A glutamate juts from a helix of the target, a DUF86 domain-containing protein from Fretibacterium, just where two heavy-chain loops of an antibody Fv converge. Every structure and binding effect here is computed, not measured.

Target: MVRAGAGMLLGDLYMSVENILRLFIEGVYKEKIPKDESWHKRLVDAGEEKGLLPPDIEPTLNGMRRFRHRLTHGYGIEMDEALLRENIPEAIRVYEKVETHIKSLFPELNEQL

Starting Fv: VH: EVQLVQSGAEVKKPGASVKVSCKASGYTSTYYEMHWVRQAPGQGLEWMGRIRSDDGETNYAQKFQGRVTMTRDTSISTAYMELSRLRSDDTAVYYCARRRLFYWGQGTLVTVSS VL: QSVLTQPPSVSEAPRQRVTISCSGSSSIMGRFLVHWYQQLPGKAPKLLIYYNNLRPAGVSDRFSGSKSGTSASLAISGLQSEDEADYYCAALDIIGTDAVFGGGTKLTVL

Co-folded model of the target and the binder:
């Protein structure tokens, strides 16, 4: 349960970034990312290259993507809860940087509601 | 850190073509968009176009449409810009850049003279 | 063709503050995001400010950017001799893939 809690939070943080990227790439840029084994990596790579992501978060975001992939596909041995918990503050920081970055790109989001 | 290393300076005659290379190092992504920007001596910066690494799709500035060709070889992480039918006013430093112009190569001087 | 207007040169004394302006039409400045670049002689441009006011990692907080209406500004505080360079603004369309550049501003530190 404790391992599932930290692992779920890390996975949810990553999926939130991925959902933002998909919304803008498909909805604003009108581009489709081929749905194959590499789809998630291509989505992140496209987001980075289009400037939808801050330039200094690539290593952390790619690590989060690989972690989510392992969770989804059940690869390997269970992760140590203490190690997963050590990564939460940086993962939150990455999400917050992305949110700030997207709001700077699309100021209209700050005015919705 | 991403590094972009460009090919060396070239001297060409009017009417010839030039092909400048840009090699990325310290980068493992299979998807990138390489931009090309030039700067004539004493002048400002001018965007020429970009190429997407995965499928080779290009988008060129209208001024260069018909004269520029951008290609890439993903096996060696290298992009190319070829400019044809050179004129003396094509003398410039040619830069490659990535991530919507966040990271730049060192530049390649192309001199067009008779 | 660039429609962004920058002063050709500015100068200011060491340790002082200087502002470099960049202006364009409402059709460009209304939807475009502004980058600022520093270019030392013989070097490639270096990104100082992106998306109007964000600094990439490693850029001193002496550099700041702003945008209001049809104008954007780069401010440099605590001027140092190594700040002598050409400075370019660029406007990037969020949706498109291209950019337009200003004509550049030569900064002299006297």
């Amino acid at each position: 349960m404790v391992r599932a809690g930290a692992g779920m939070l890390l996975g949810d943080l990553y999926m939130s970034v991925e959902n933002i990227l998909r919304l803008f790439i498909e909805g604003v840029y009108k581009e489709k990312i081929p749905k194959d084994e590499s789809w998630h990596k291509r989505l992140v790579d496209a987001g980075e290259e289009k400037g939808l992501l801050p330039p200094d978060i690539e290593p952390t975001l790619n690590g989060m993507r690989r972690f989510r992939h392992r969770l989804t596909h059940g690869y390997g041995i269970e992760m140590d809860e203490a190690l997963l918990r050590e990564n939460i503050p940086e993962a939150i920081r990455v999400y917050e940087k992305v949110e700030t970055h997207i709001k700077s790109l699309f100021p209209e989001l700050n005015e919705q509601l | 850190e991403v590094q972009l290393v460009q090919s060396g300076a070239e001297v060409k005659k009017p009417g010839a073509s030039v092909k400048v290379s840009c090699k990325a190092s310290g980068y493992t992504s299979t998807y990138y968009e390489m931009h090309w920007v030039r700067q004539a001596p004493g002048q400002g910066l001018e965007w020429m176009g970009r190429i997407r690494s995965d499928d080779g799709e290009t988008n060129y500035a209208q001024k260069f449409q018909g004269r520029v060709t951008m290609t890439r070889d993903t096996s060696i992480s290298t992009a190319y810009m070829e400019l044809s039918r050179l004129r003396s006013d094509d003398t410039a430093v040619y830069y490659c850049a990535r991530r919507r112009l966040f990271y730049w190569g060192q530049g390649t001087l192309v001199t067009v003279s008779s | 063709q660039s429609v962004l207007t920058q002063p050709p040169s500015v100068s200011e004394a060491p340790r002082q503050r200087v502002t470099i302006s960049c202006s364009g039409s409402s059709s460009i400045m209304g939807r475009f995001l502004v980058h600022w670049y520093q270019q030392l002689p013989g070097k490639a441009p270096k990104l100082l400010i992106y998306y109007n006011n964000l600094r990439p990692a490693g850029v001193s907080d002496r550099f700041s950017g702003s945008k209001s209406g049809t104008s954007a500004s780069l401010a440099i505080s605590g001027l140092q001799s190594e700040d002598e360079a050409d400075y370019y603004c660029a406007a990037l369309d969020i949706i498109g893939t291209d950019a337009v550049f200003g004509g550049g501003t030569k900064l002299t530190v006297l």

Numbering runs sequentially along each chain. Binder residues are marked VH or VL; unmarked residues are the target's. The glutamate is E49. Each candidate is compared with the working design, the best so far.

## Candidate 1

Problem: Evaluate the predicted effect of VH Y31H and VL I94V on affinity.

Solution: No discernible effect. In CDR-H1, VH Y31 lies against D45, A46 and E49, while histidine keeps only A46. In CDR-L3, valine still meets L105 and F106 but loses a backbone hydrogen bond to Y29. New contacts from VL Y50 to H101 and VL Y51 to S104 may compensate. Neither swap is kept.

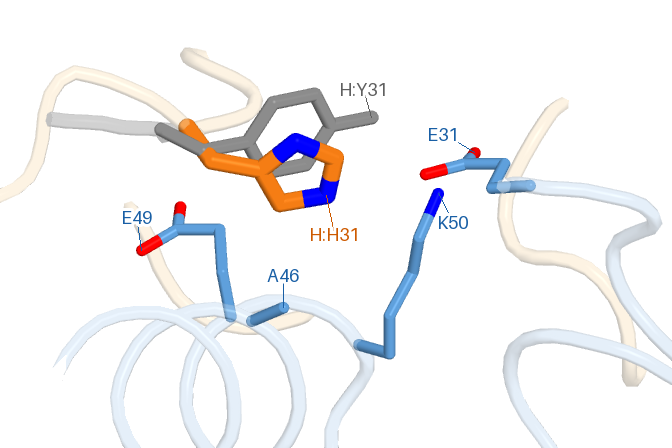
VH Y31H near E31, A46, E49 and K50, old binder overlaid on the new pose, with the old side chain gray, the new orange and the target blue. Dashes in these pictures mark polar contacts in a single prediction; some don't hold up in repeat predictions, and the text doesn't count them.

## Candidate 2

Problem: Would the Fv be expected to bind better or worse after VH Y31N and VL Y50K?

Solution: Worse, apparently. Two aromatic rings go, including framework residue VL Y50, which rests on P55 and H101. No reliable pose emerges, so lost packing is only a guess. The working design stands.

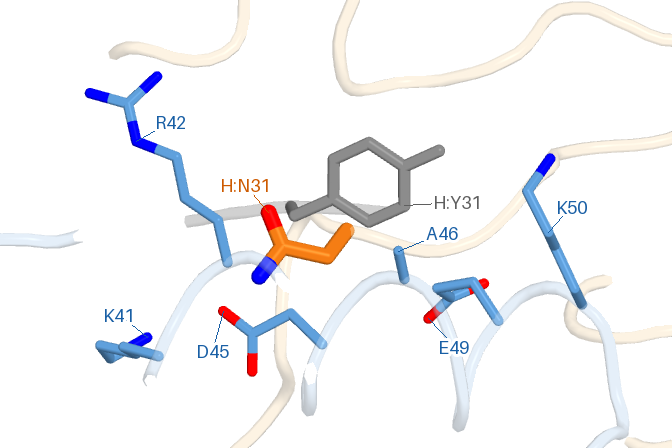
VH Y31N overlaid on the earlier pose, near R42, D45, A46 and E49.

## Candidate 3

Problem: Are VH D54N and VL I95V likely to harm binding?

Solution: No, likely very beneficial. In CDR-H2, the aspartate has no stable contact, whereas asparagine grazes K32, P34 and R42. The CDR-L3 valine meets V28, as isoleucine does, and VH Y31 gains a hydrogen bond to E31. Removing a negative charge near E31 may help, though the swaps share the credit. Both enter the working design.

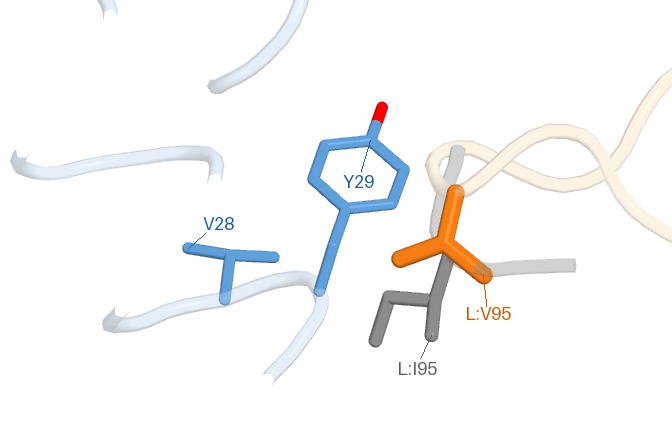
VL I95V beside V28 and Y29.

## Candidate 4

Problem: For the VL L54K, VL T97S variant, indicate the direction of any predicted change in binding.

Solution: Upward: modelled binding improves. In CDR-L2, leucine brushes H101, and lysine also reaches S104, a polar edge that may suit it. VL position 97 has no lasting contact either way, so the contacts explain little. Both swaps carry forward.

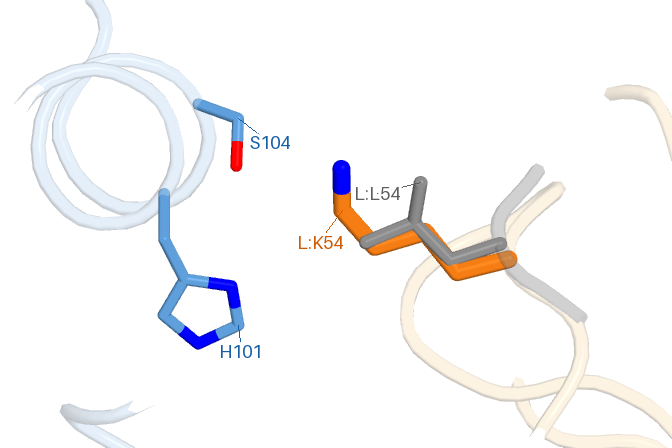
VL L54K beside H101 and S104.

## Candidate 5

Problem: Evaluate how VH Y31F and VL Y51A change computed affinity.

Solution: It decreases sharply. VH Y31 now hydrogen-bonds to E31 and K50 while nestling against I33, D45, A46 and E49, and phenylalanine lacks its hydroxyl. Alanine removes a CDR-L2 tyrosine that bonds to the G51 backbone and covers H101 and L105. Without a trustworthy pose, the blame stays unassigned. Both are dropped.

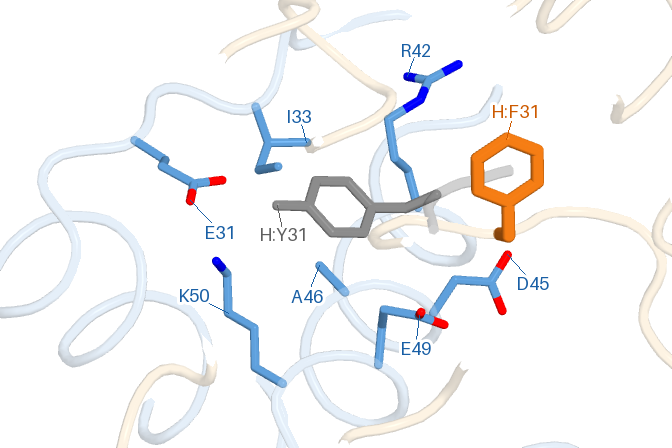
VH Y31F overlaid on the earlier pose, near E31, D45, E49 and K50.

## Candidate 6

Problem: Would modelled binding be better or worse after VH Y31S and VH F102D?

Solution: Much worse. Serine has a hydroxyl but presumably lacks the tyrosine's reach. Aspartate puts a charge where VH F102, in CDR-H3, skims the nonpolar P55. The pose is too uncertain to confirm either idea, and neither swap stays.

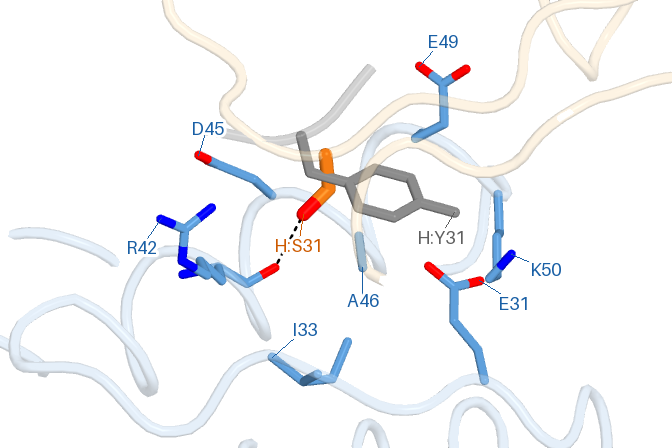
VH Y31S near E31, D45, E49 and K50.

## Candidate 7

Problem: Are VH R99N and VL Y50W likely to harm binding?

Solution: Yes, likely harmful. VH R99, in CDR-H3, forms salt bridges with E48 and E58. Asparagine keeps the backbone hydrogen bond to E49 but neither bridge. Tryptophan rests on P55 as tyrosine does, so the lost charge is the likelier cause. The working design holds.

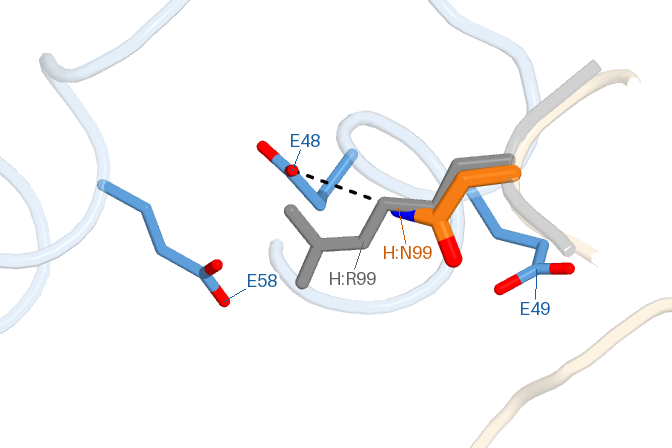
VH R99N near E48, E49 and E58.

## Candidate 8

Problem: For the VH Y31R, VH N54K variant, which way does predicted binding move?

Solution: Steeply downward. Arginine gives up the tyrosine's network and lands against R42, where like charges probably repel. Lysine only brushes E31 and K32, and VH R52 stops packing against E31. Both are discarded.

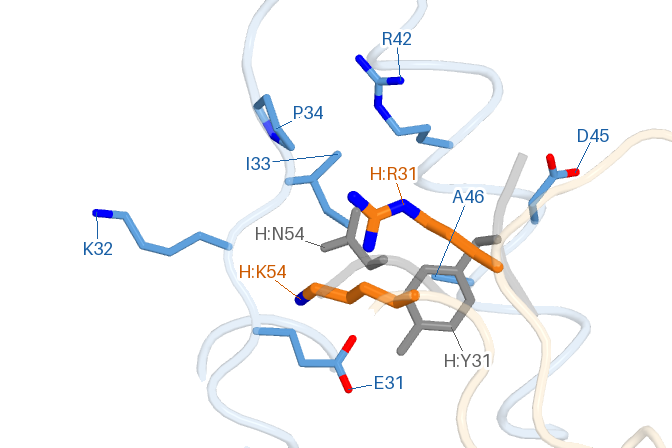
VH Y31R and VH N54K near E31, K32 and R42.

## Candidate 9

Problem: Evaluate the computed effect of VH Y31S and VL L33I on affinity.

Solution: Affinity is predicted to fall heavily. Serine touches only A46, with no hydrogen bond to E31 or K50. In CDR-L1, isoleucine loses merely a faint contact with L105, which points toward the missing tyrosine. Neither swap is retained.

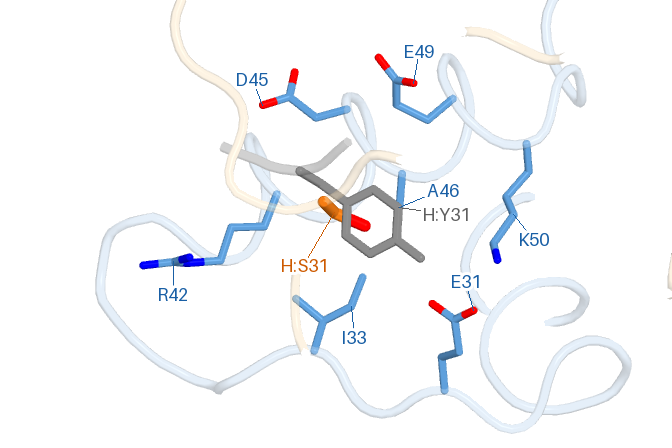
VH Y31S near E31, A46, E49 and K50.

## Candidate 10

Problem: Would the Fv be expected to bind better or worse after VH R99G and VL I94L?

Solution: Worse, apparently. Glycine preserves the backbone bond to E49, but the salt bridges vanish with the side chain. Leucine keeps Y29 and L105 yet lets go of F106. Either loss could matter, and the working design stays.

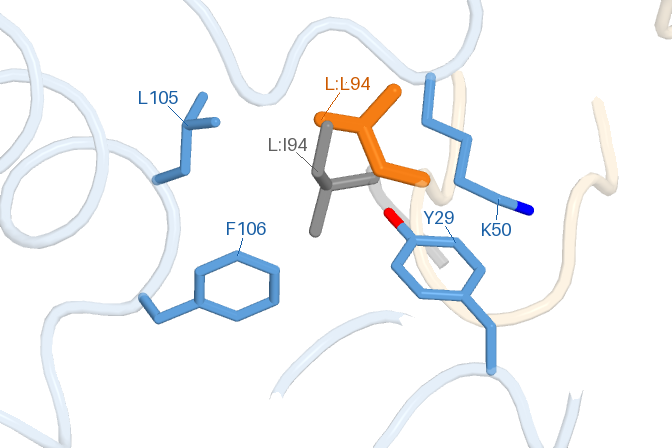
VL I94L near Y29, L105 and F106.

## Candidate 11

Problem: Are VH N54D and VL K54L likely to harm binding?

Solution: Yes, likely harmful. Both restore starting residues. The aspartate grazes P34 and R42 instead of K32, the leucine loses H101 and S104, and VH Y31 slips off D45. At least one of these peripheral positions seems to matter. Both reversals are rejected.

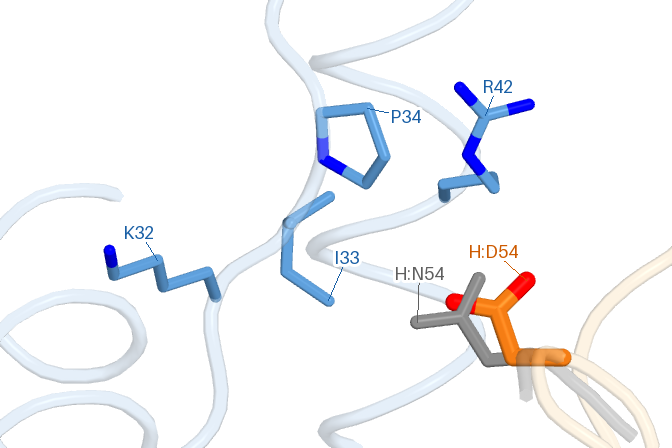
VH N54D near K32, P34 and R42.

## Candidate 12

Problem: For the VH Y31F, VL V95I variant, indicate the direction of any modelled change.

Solution: Downward: predicted binding deteriorates greatly. The hydroxyl that reaches E31 and K50 is gone, and a larger residue replaces the valine against V28 and Y29. No dependable pose shows which matters more. Neither is adopted.

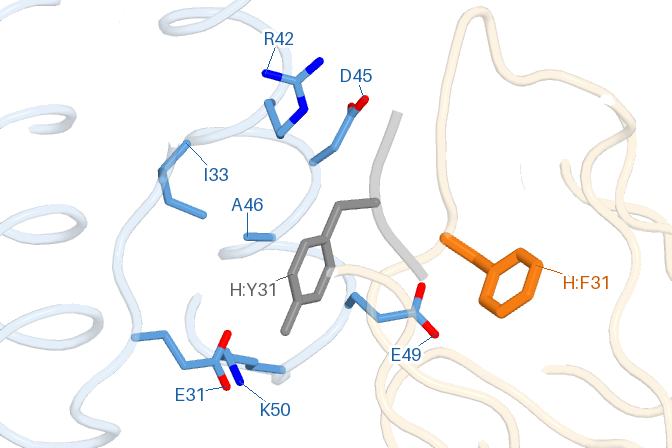
VH Y31F overlaid on the earlier pose, near E31, I33 and K50.

## Candidate 13

Problem: Evaluate the predicted effect of VH F102I and VL Y51K on affinity.

Solution: It decreases. Isoleucine loses the light touch on P55. Lysine gives up G51, H101 and L105 and only skims L53. New hydrogen bonds from VH N54 to E31 and the K32 backbone apparently do not compensate. The working design remains.

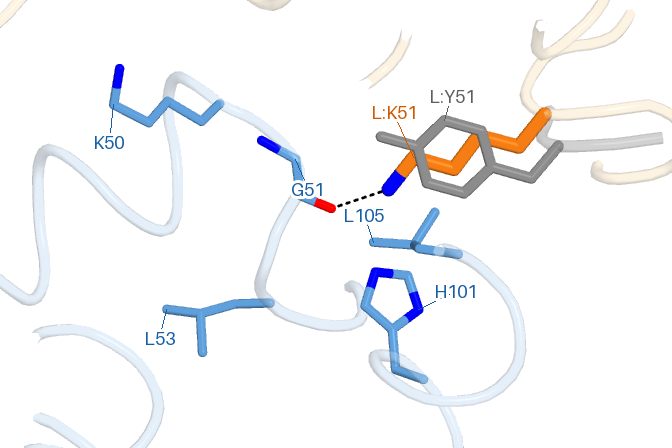
VL Y51K near G51, L53, H101 and L105.

## Candidate 14

Problem: Would modelled binding be better or worse after VL Y51D and VL D93E?

Solution: Better. Yet aspartate sheds the tyrosine's G51 bond and L105 packing, merely brushing H101, and VL position 93 has no stable contact before or after. The contacts do not explain the gain, but they show that this tyrosine can be replaced. Both swaps join the working design.

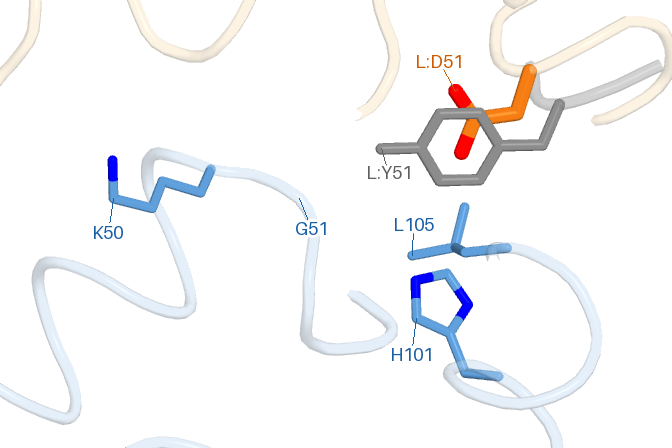
VL Y51D near G51, H101 and L105.

## Candidate 15

Problem: Are VH T28N and VL V95N likely to harm binding?

Solution: Yes, likely very harmful. VH position 28 keeps its backbone bond to K41, although nearby VH T30 loses R42. VL V95 sits against V28, Y29 and F106, while asparagine retains only Y29. A polar amide probably suits this oily patch poorly. Both are dropped.

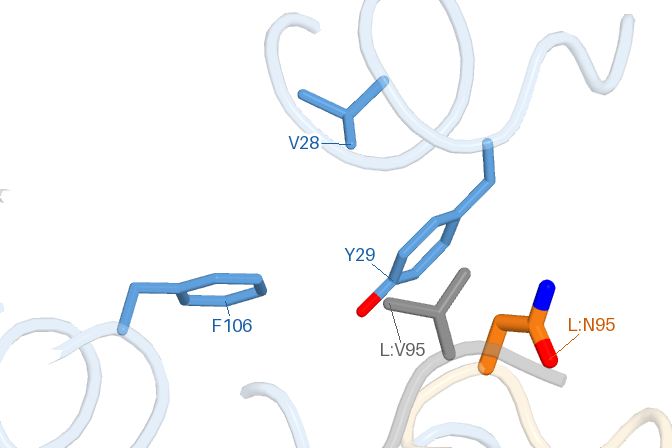
VL V95N near V28, Y29 and F106.

## Candidate 16

Problem: For the VH R99K, VL L33V variant, which way does computed binding move?

Solution: Downward. Lysine keeps the E58 salt bridge and the E49 backbone bond, but loses arginine's hydrogen bond to the E48 backbone. Valine grazes L105 as leucine does. Charge alone may not replace arginine's broad hydrogen-bonding head. Neither swap stays.

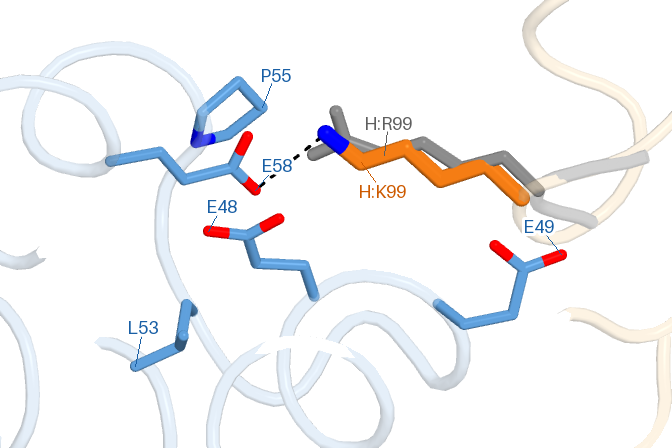
VH R99K near E48, E49 and E58.

## Candidate 17

Problem: Evaluate the modelled effect of VL Y50H and VL V95Q on affinity.

Solution: Predicted affinity decreases. Histidine still rests on P55, but glutamine holds only V28, losing Y29 and F106. VH R99 also trades E58 for E48, and VH T30 loses contacts. Again an amide seems ill matched to the nonpolar patch. The working design is unchanged.

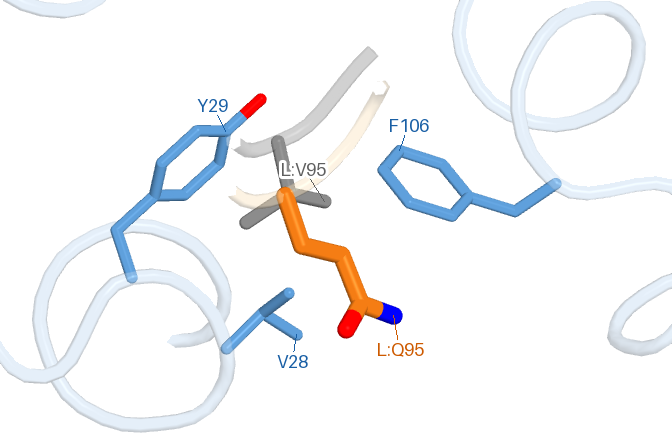
VL V95Q near V28, Y29 and F106.

## What the target wants

Candidate 14 is the best design, predicted to bind far better than the start, with a confidently modelled interface. It carries VH D54N and VL Y51D, L54K, D93E, I95V and T97S.

Final Fv: VH: EVQLVQSGAEVKKPGASVKVSCKASGYTSTYYEMHWVRQAPGQGLEWMGRIRSNDGETNYAQKFQGRVTMTRDTSISTAYMELSRLRSDDTAVYYCARRRLFYWGQGTLVTVSS VL: QSVLTQPPSVSEAPRQRVTISCSGSSSIMGRFLVHWYQQLPGKAPKLLIYDNNKRPAGVSDRFSGSKSGTSASLAISGLQSEDEADYYCAALEIVGSDAVFGGGTKLTVL

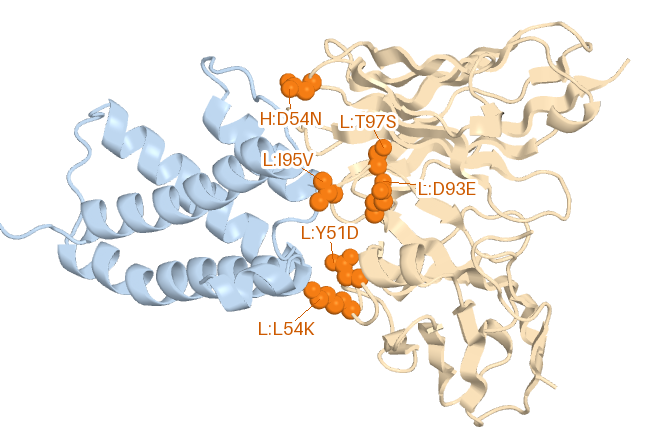
The final complex, target pale blue and binder pale orange, with side chains changed from the start as orange spheres.

The predictions favor tyrosine at VH 31, its ring against the helix bearing D45, A46 and E49 and its hydroxyl reaching E31 and K50. They favor arginine at VH 99 for E48 and E58. Around these, VH R98 pairs with E49, VH E33 with K50 and VH R52 with E31, while VH T30 holds R42 and D45, though none of these four is varied. On the light chain, the models prefer branched nonpolar residues, VL I94 and V95, against V28, Y29 and F106, and retain VL Y50 on P55. At the rim, they lean toward neutral VH N54 and charged VL D51 and K54.

Since swaps come in pairs, each preference is an inference. The predictions discourage amides at VL 95, shorter side chains at VH 99, a positive charge facing R42, and replacing VH Y31, where only histidine, in the starting background, comes out even.